# Antibody contacts on a glutamine amidotransferase domain

An exposed set of strands asks two things of a binder: hydrogen-bond partners for its backbone, and nonpolar cover for hydrophobic side chains that lie among charged ones. The target here, a glutamine amidotransferase type-2 domain-containing protein from Pseudomonadota, presents such a surface beside an acidic helix.

Target sequence: MCGIIGIVSSDQVNHQIYDGLTVLQHRGQHSAGIATCQDQRLFQKKSIGLVRDIFSSEDMQSLIGNIGIGHVRYPTAGSSGLSEAQPFM

Starting antibody Fv: VH: EVKLEESGGGLVQPGGSMKLSCAASGFTLSDFAMNWVRQSPEKGLEWVAEIQSFLPIVAIYYAESVKERFTILRDDSKSSVYLQMNSLRAEDTGIYYCSRGIEVGGGILDHGMGVWGAGTTVTVSS VL: DIQMTQSPTSLSASVGETVTITCRTSENVRNFLTWYQQKQGKSPQVLVYNANRLADGVPSRFSGSGSGTQYSLKINSLQPEDFGTYYCQHDYSSQQTFGGGTKLEIK

In silico complex, binder last:
Amino acid sequence: MCGIIGIVSSDQVNHQIYDGLTVLQHRGQHSAGIATCQDQRLFQKKSIGLVRDIFSSEDMQSLIGNIGIGHVRYPTAGSSGLSEAQPFM
Amino acid sequence: EVKLEESGGGLVQPGGSMKLSCAASGFTLSDFAMNWVRQSPEKGLEWVAEIQSFLPIVAIYYAESVKERFTILRDDSKSSVYLQMNSLRAEDTGIYYCSRGIEVGGGILDHGMGVWGAGTTVTVSS
Amino acid sequence: DIQMTQSPTSLSASVGETVTITCRTSENVRNFLTWYQQKQGKSPQVLVYNANRLADGVPSRFSGSGSGTQYSLKINSLQPEDFGTYYCQHDYSSQQTFGGGTKLEIK
Repeated sequence: MCGIIGIVSSDQVNHQIYDGLTVLQHRGQHSAGIATCQDQRLFQKKSIGLVRDIFSSEDMQSLIGNIGIGHVRYPTAGSSGLSEAQPFM
Repeated sequence: EVKLEESGGGLVQPGGSMKLSCAASGFTLSDFAMNWVRQSPEKGLEWVAEIQSFLPIVAIYYAESVKERFTILRDDSKSSVYLQMNSLRAEDTGIYYCSRGIEVGGGILDHGMGVWGAGTTVTVSS
Repeated sequence: DIQMTQSPTSLSASVGETVTITCRTSENVRNFLTWYQQKQGKSPQVLVYNANRLADGVPSRFSGSGSGTQYSLKINSLQPEDFGTYYCQHDYSSQQTFGGGTKLEIK
């Protein structure tokens, strides 16, 4: 089961999505992603790991916008390449 | 090994059409932003188009100079990106590169161009 | 569109020297700025992303700096393999642009 959060705001949503994903993520969900939108431009990061380990302060500075989506998921069994949960973007 | 290989370039008359292909290997295509960038002596490097996704969202962007004439396409089952070019003009002449976004510490970023193909040449001339 | 102005357009320097190439943007690009190196007859290769992050495999003599509308690429202790053309690029907006390039020739 994945956790999903979506936020529309007058302000930047990046930290609110991060905080929501931290609450949604539980043991075994080692894949997470955040996508935000500013002026029709999509910004994103996704990776294997815990939300606190994936998204650095610099990543948060790049995830700009007042609309966004976040998810947490179980990694796909047998994932490779990125060490990785693929392809849950 | 991560690789991008462009093909499909050649000589075409003004007003003609051409489809470029970019074969990707060593990574999952839909995980990354994919771009077409062209180069000519007159204009240097010029970004052409981008496709990226955060499924189910797919975002596609075009340079103003090619909007409504070019279409970027992605076929995940063939691990390939395409550029359909219509109504070609002399100023579309150049080397066309396919590029992929940056991978950092096991994470995928949607900005920057970390991997480039060798390019395919398009010449628009009568 | 955000305009990208590189300076100098070209320069010559000796092995062992330190050089700095600059990129000015017409608007704040919030560190969405990437530096590329292109050797004669080859495709570009990434050097620095996010203004100041060194890409994997790039020698530590390369560094990026700057913020807002002004960014720099510094090459310490030039090596013969460093000659070529250097480009900056932003992708802060849906219209991405490259700088005009800086040709670096080694004496």

All structures and effects on binding are computed, and none has been tested by experiment. Numbering is sequential along each chain. Antibody residues are marked heavy or light, and all others belong to the target. Each mutant is compared with the parent, the best design up to that point.

## Heavy-chain loops and the light-chain rim

Heavy Q52V, in CDR-H2, leaves the calculated result about the same. Glutamine hydrogen-bonds to Gln44 and the Leu42 backbone and rests against Leu42. Valine only grazes both, and heavy Ala59 also loses its packing with Leu42, so these contacts seem dispensable here.

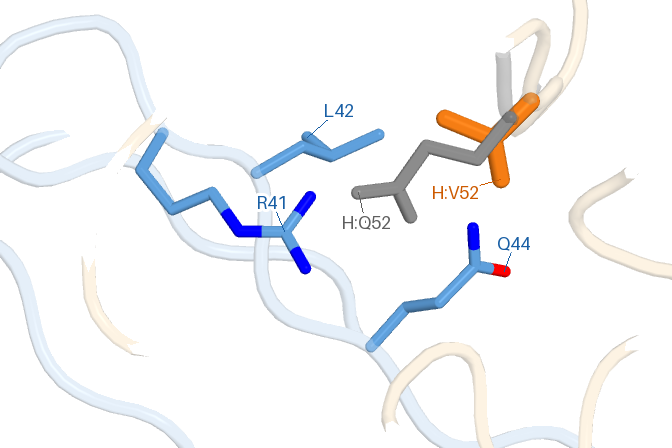
Heavy Q52V with target Arg41, Leu42 and Gln44, showing the old side chain in gray, the new in orange and target residues in blue. The close-ups each come from a single predicted structure, whose polar contacts are dashed; some don't hold up in repeat predictions, and the text doesn't count them.

The calculation is indifferent to heavy H111S, in CDR-H3. Histidine only brushes Arg41 and Ser62, so serine, which makes no lasting contact, probably has little to lose.

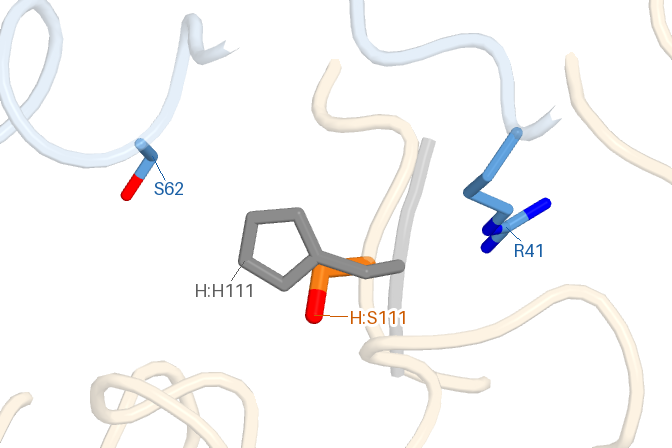
Heavy H111S near target Arg41 and Ser62.

Light R30Y, in CDR-L1, is neither favored nor disfavored. Arginine lies against Ile64 while tyrosine finds no stable partner, suggesting that this packing contributes little.

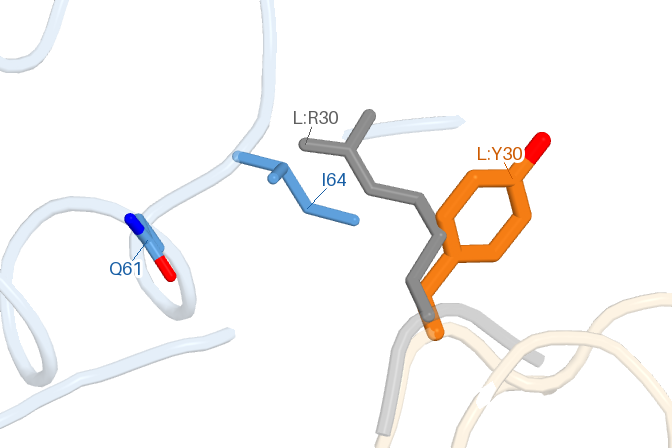
Light R30Y beside target Gln61 and Ile64.

Heavy L109D, in CDR-H3, comes out level with the parent. Leucine's packing against Lys45 gives way to a carboxylate near the similarly charged Asp59, and light Arg53 now sits near positive Lys45. New packing between heavy His111 and Phe43 may offset these repulsions.

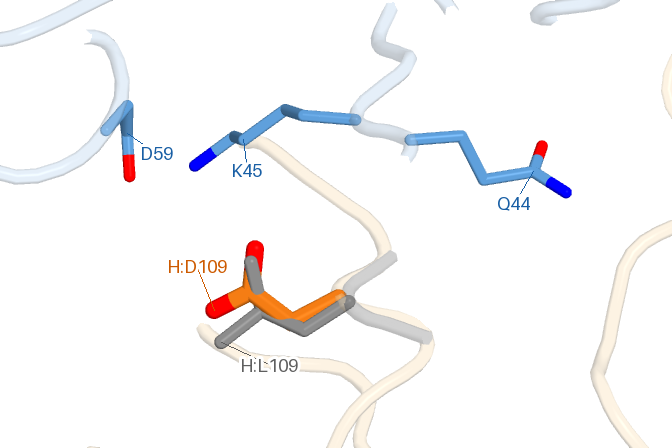
Heavy L109D with target Gln44, Lys45 and Asp59.

## The strand face and neighboring helix

Together, heavy F54L in CDR-H2 and light R53K in CDR-L2 are disfavored by the calculation. The phenylalanine ring nestles among Gly33, Ile34, Ala35, Gln44, Lys46, Ile69 and His71, whereas leucine just reaches Ala35 and Gln44. Lysine preserves arginine's salt bridge to Glu58, making the lost ring the likelier cause.

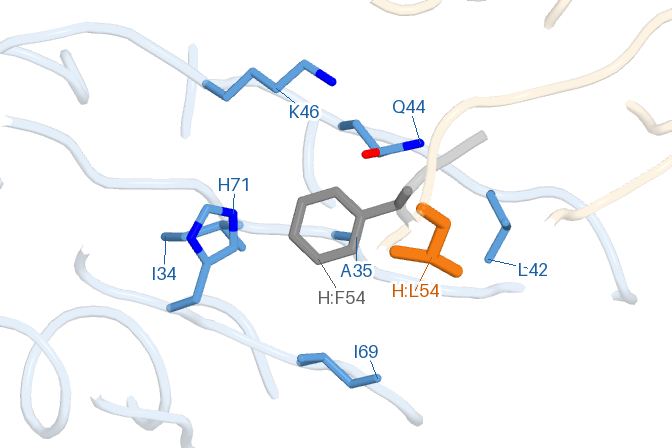
Heavy F54L among target Ile34, Ala35, Gln44, Lys46, Ile69 and His71.

Light R53S makes no appreciable difference to the prediction. Serine gives up the Glu58 salt bridge without replacing it. Such a pairing may gain little over leaving both charges in water.

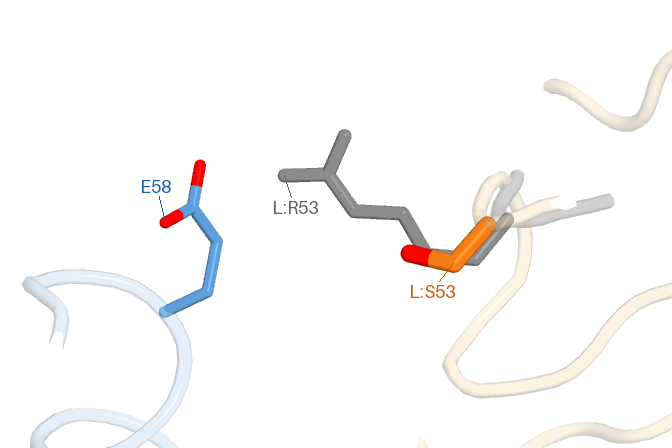
Light R53S opposite target Glu58.

The calculation disfavors heavy A59P, in CDR-H2, combined with light R30I. Proline retains alanine's contact with Leu42, while isoleucine meets Ile64 more loosely than arginine does. Losing that packing is tolerated in light R30Y, so proline's backbone constraint is a plausible cause, though neither substitution is tested alone.

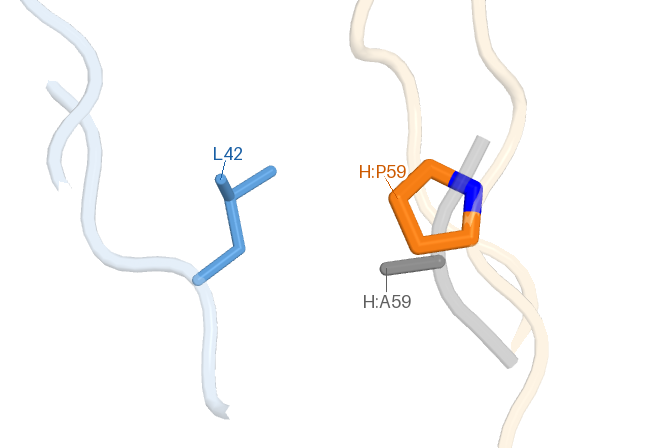
Heavy A59P next to target Leu42.

Light F32Y in CDR-L1 with light Y92P in CDR-L3 is strongly disfavored. In the parent, light Phe32 covers Phe43, Ser62 and Ile64, while light Tyr92 hydrogen-bonds to Gln38 and leans on Ile64. The mutant cannot be placed reliably on the target, so its contacts are unknown. A buried hydroxyl or a loop distorted by proline could be responsible.

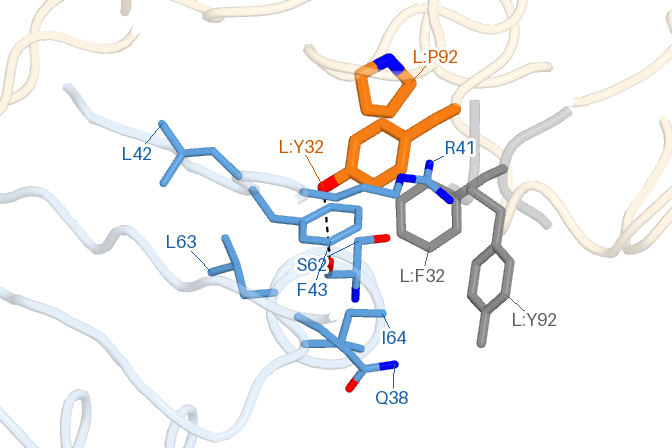
Light F32Y and Y92P with target Gln38, Phe43, Ser62 and Ile64.

Heavy F54L alone is disfavored. The ring's broad packing shrinks to a contact with Ala35, and heavy Gln52 loses its hydrogen bond to Gln44. Heavy Asp31 gains packing with Ser83 and a hydrogen bond to its backbone, apparently without compensating. This pocket seems to need more than a smaller, branched hydrophobe.

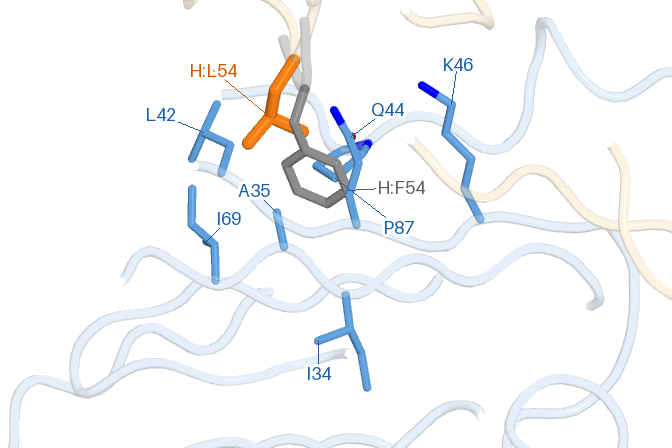
Heavy F54L with target Ile34, Ala35, Gln44, Lys46 and Ile69.

With light Y92L, the prediction holds steady. The Gln38 hydrogen bond disappears, and leucine only skims Arg41, Phe43 and Ile64. Tyrosine thus appears replaceable, and its loss alone is unlikely to explain the light F32Y and Y92P result.

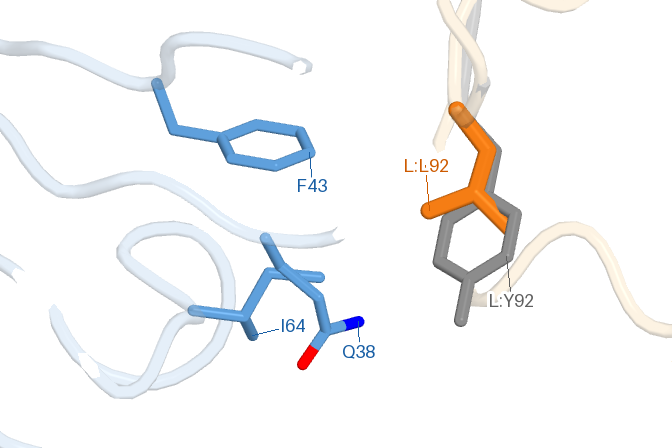
Light Y92L near target Gln38, Phe43 and Ile64.

## CDR-H3 and the surrounding loops

Heavy E103F is neutral in the calculation. Glutamate has no regular partner, while phenylalanine settles against Glu84 and Ala85, and heavy Thr28 gains a hydrogen bond to the Ser80 backbone. Extra contact outside the main site seems to add little.

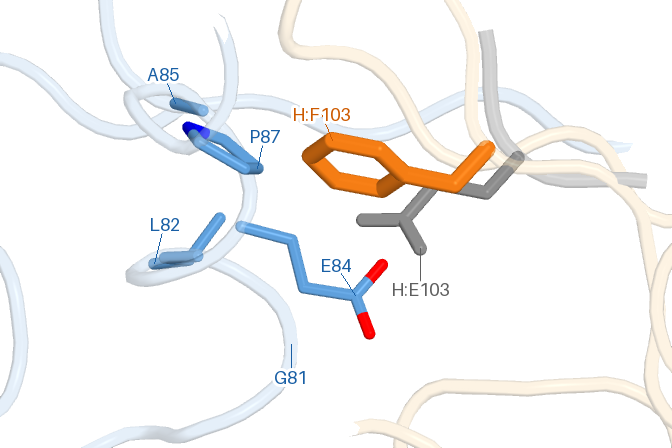
Heavy E103F beside target Leu82, Glu84 and Ala85.

Heavy L109F is favored by the calculation, and this mutant becomes the parent. Leucine's packing against Lys45 is exchanged for a glancing contact with Ser62, and heavy His111 now rests on Phe43. That last contact also appears in the neutral heavy L109D, so the contacts do not readily explain the gain.

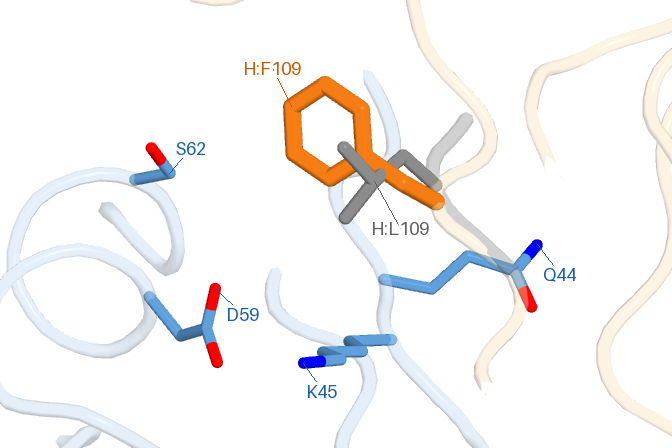
Heavy L109F with target Lys45, Asp59 and Ser62.

Pairing heavy G106Y with light S93D, in CDR-L3, is strongly disfavored. The contacts offer no explanation: heavy position 106 keeps its backbone hydrogen bond to Ser47, and light position 93 still grazes Arg41. The heavy loop may need glycine's flexibility, or the added charge may be costly.

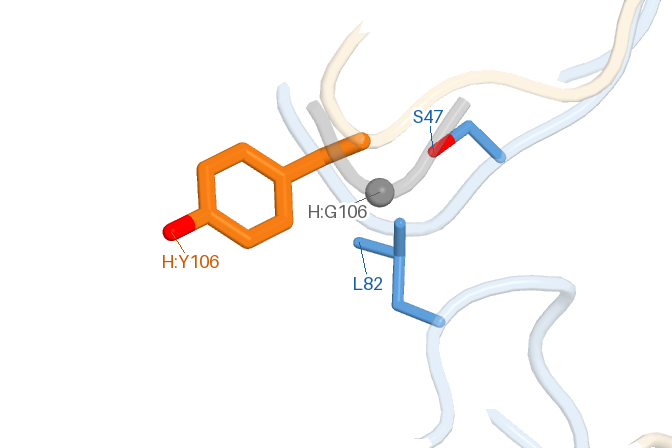
Heavy G106Y near target Ser47 and Leu82.

The calculation favors heavy I108Q with heavy D110N, and both pass into the parent. Glutamine keeps isoleucine's packing and backbone-to-backbone hydrogen bond with Lys46, and also reaches Leu82. Where aspartate bonds and packs with Gln44, asparagine hydrogen-bonds to the backbones of Leu42 and Gln44 and lies against Phe43 and Gln44. The heavy Val104 backbone also gains a hydrogen bond to Lys45. An amide can donate to backbone carbonyls as a carboxylate cannot, which may help, but the credit cannot be divided between the substitutions.

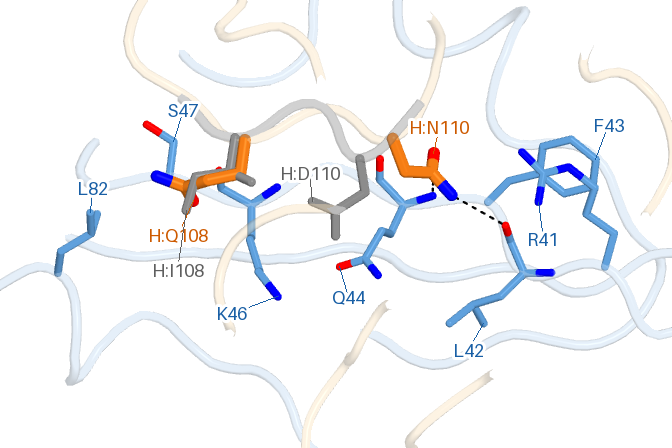
Heavy I108Q and D110N along target Leu42, Phe43, Gln44, Lys46 and Leu82.

Light F32L is disfavored relative to this parent. Leucine still meets Phe43 and Ser62 but falls short of Ile64, suggesting that the ring's breadth is needed to span the patch.

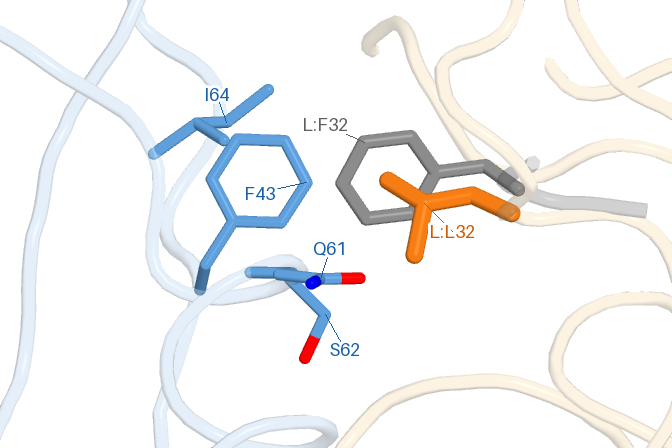
Light F32L facing target Phe43, Ser62 and Ile64.

Heavy G112A is favored and is carried forward in the parent. Neither residue makes persistent contact with the target, so any explanation is indirect. Alanine allows fewer backbone conformations and may steady CDR-H3.

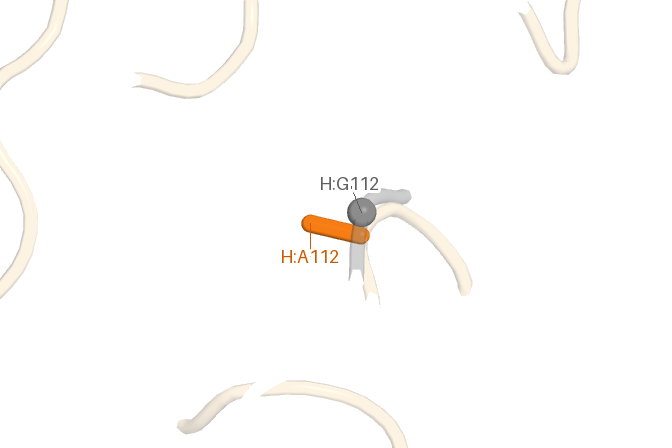
Heavy G112A, with no target residue close enough to draw.

The calculation strongly disfavors heavy N110E. Glutamate keeps none of asparagine's contacts with Leu42, Phe43 and Gln44. Backbone hydrogen bonds also vanish from heavy Asp31 and heavy Gln108 to Lys46, and from heavy Val104 to Lys45. Since the equally charged aspartate does engage Gln44 from this position, the extra length, perhaps together with the charge, probably upsets the fit along the strand.

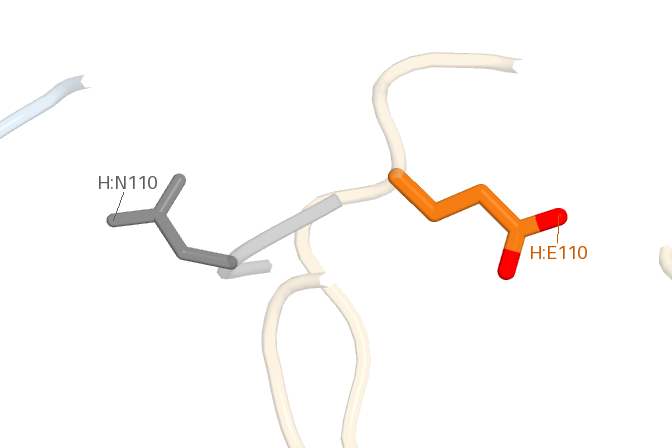
Heavy N110E, with the old binder overlaid on the new pose and no target residue near enough to draw.

Heavy S30K, in CDR-H1, leaves the prediction essentially unchanged. Serine and lysine each make only marginal contact with Lys46, so the added charge probably stays in solvent.

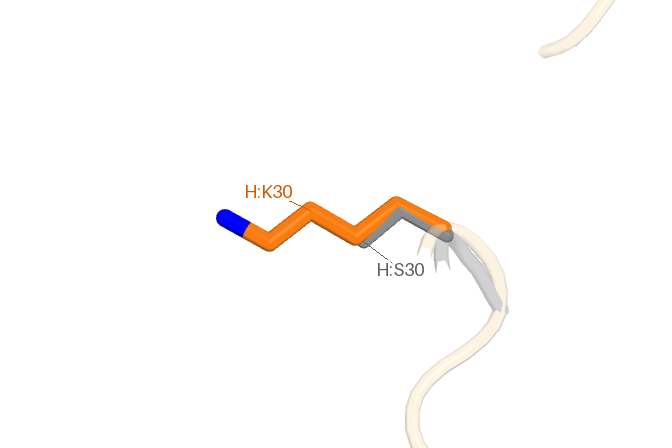
Heavy S30K, with no target residue within drawing range.

## The whole interface

The best design overall carries heavy I108Q, L109F, D110N and G112A, all in CDR-H3. The calculation favors it over the start by a large margin and models its interface confidently.

Final sequence: VH: EVKLEESGGGLVQPGGSMKLSCAASGFTLSDFAMNWVRQSPEKGLEWVAEIQSFLPIVAIYYAESVKERFTILRDDSKSSVYLQMNSLRAEDTGIYYCSRGIEVGGGQFNHAMGVWGAGTTVTVSS VL: DIQMTQSPTSLSASVGETVTITCRTSENVRNFLTWYQQKQGKSPQVLVYNANRLADGVPSRFSGSGSGTQYSLKINSLQPEDFGTYYCQHDYSSQQTFGGGTKLEIK

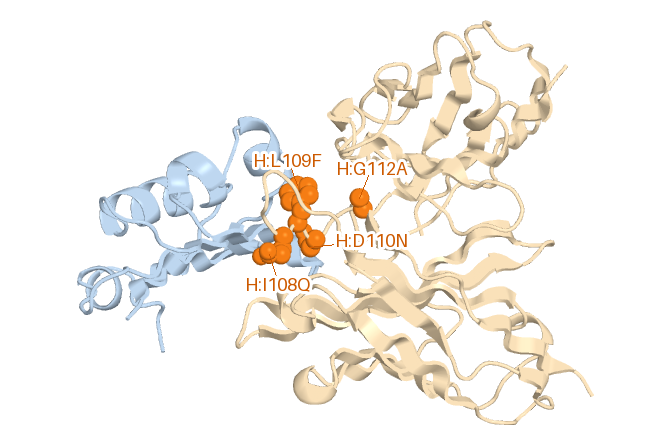
The final complex, with the target pale blue, the binder pale orange and side chains that differ from the start as orange spheres.

The predictions favor a binder that follows the target strand from Leu42 to Lys46 with hydrogen bonds. In the final model these come largely from the backbones of heavy Asp31, Ser53, Val104 and Gln108, and from the short, neutral amide of heavy Asn110. Aromatic rings are preferred alongside: heavy Phe54 in the pocket around Ala35 and Ile69, light Phe32 across Phe43 and Ile64, and heavy Phe109, which ends up against Lys45 and Ser62. Alanine is preferred to glycine at heavy position 112. Heavy Glu50, heavy Tyr61 and light Asp91 hold Arg41, although no mutant tests their importance.

The predictions argue against shrinking heavy Phe54 or light Phe32 to leucine, and strongly against glutamate at heavy position 110. The proline-containing pairs and heavy G106Y with light S93D are also best avoided, though their individual costs are unresolved. Single substitutions at light positions 30, 53 and 92, or heavy positions 30, 52, 103 and 111, change predicted binding little in the cases tried.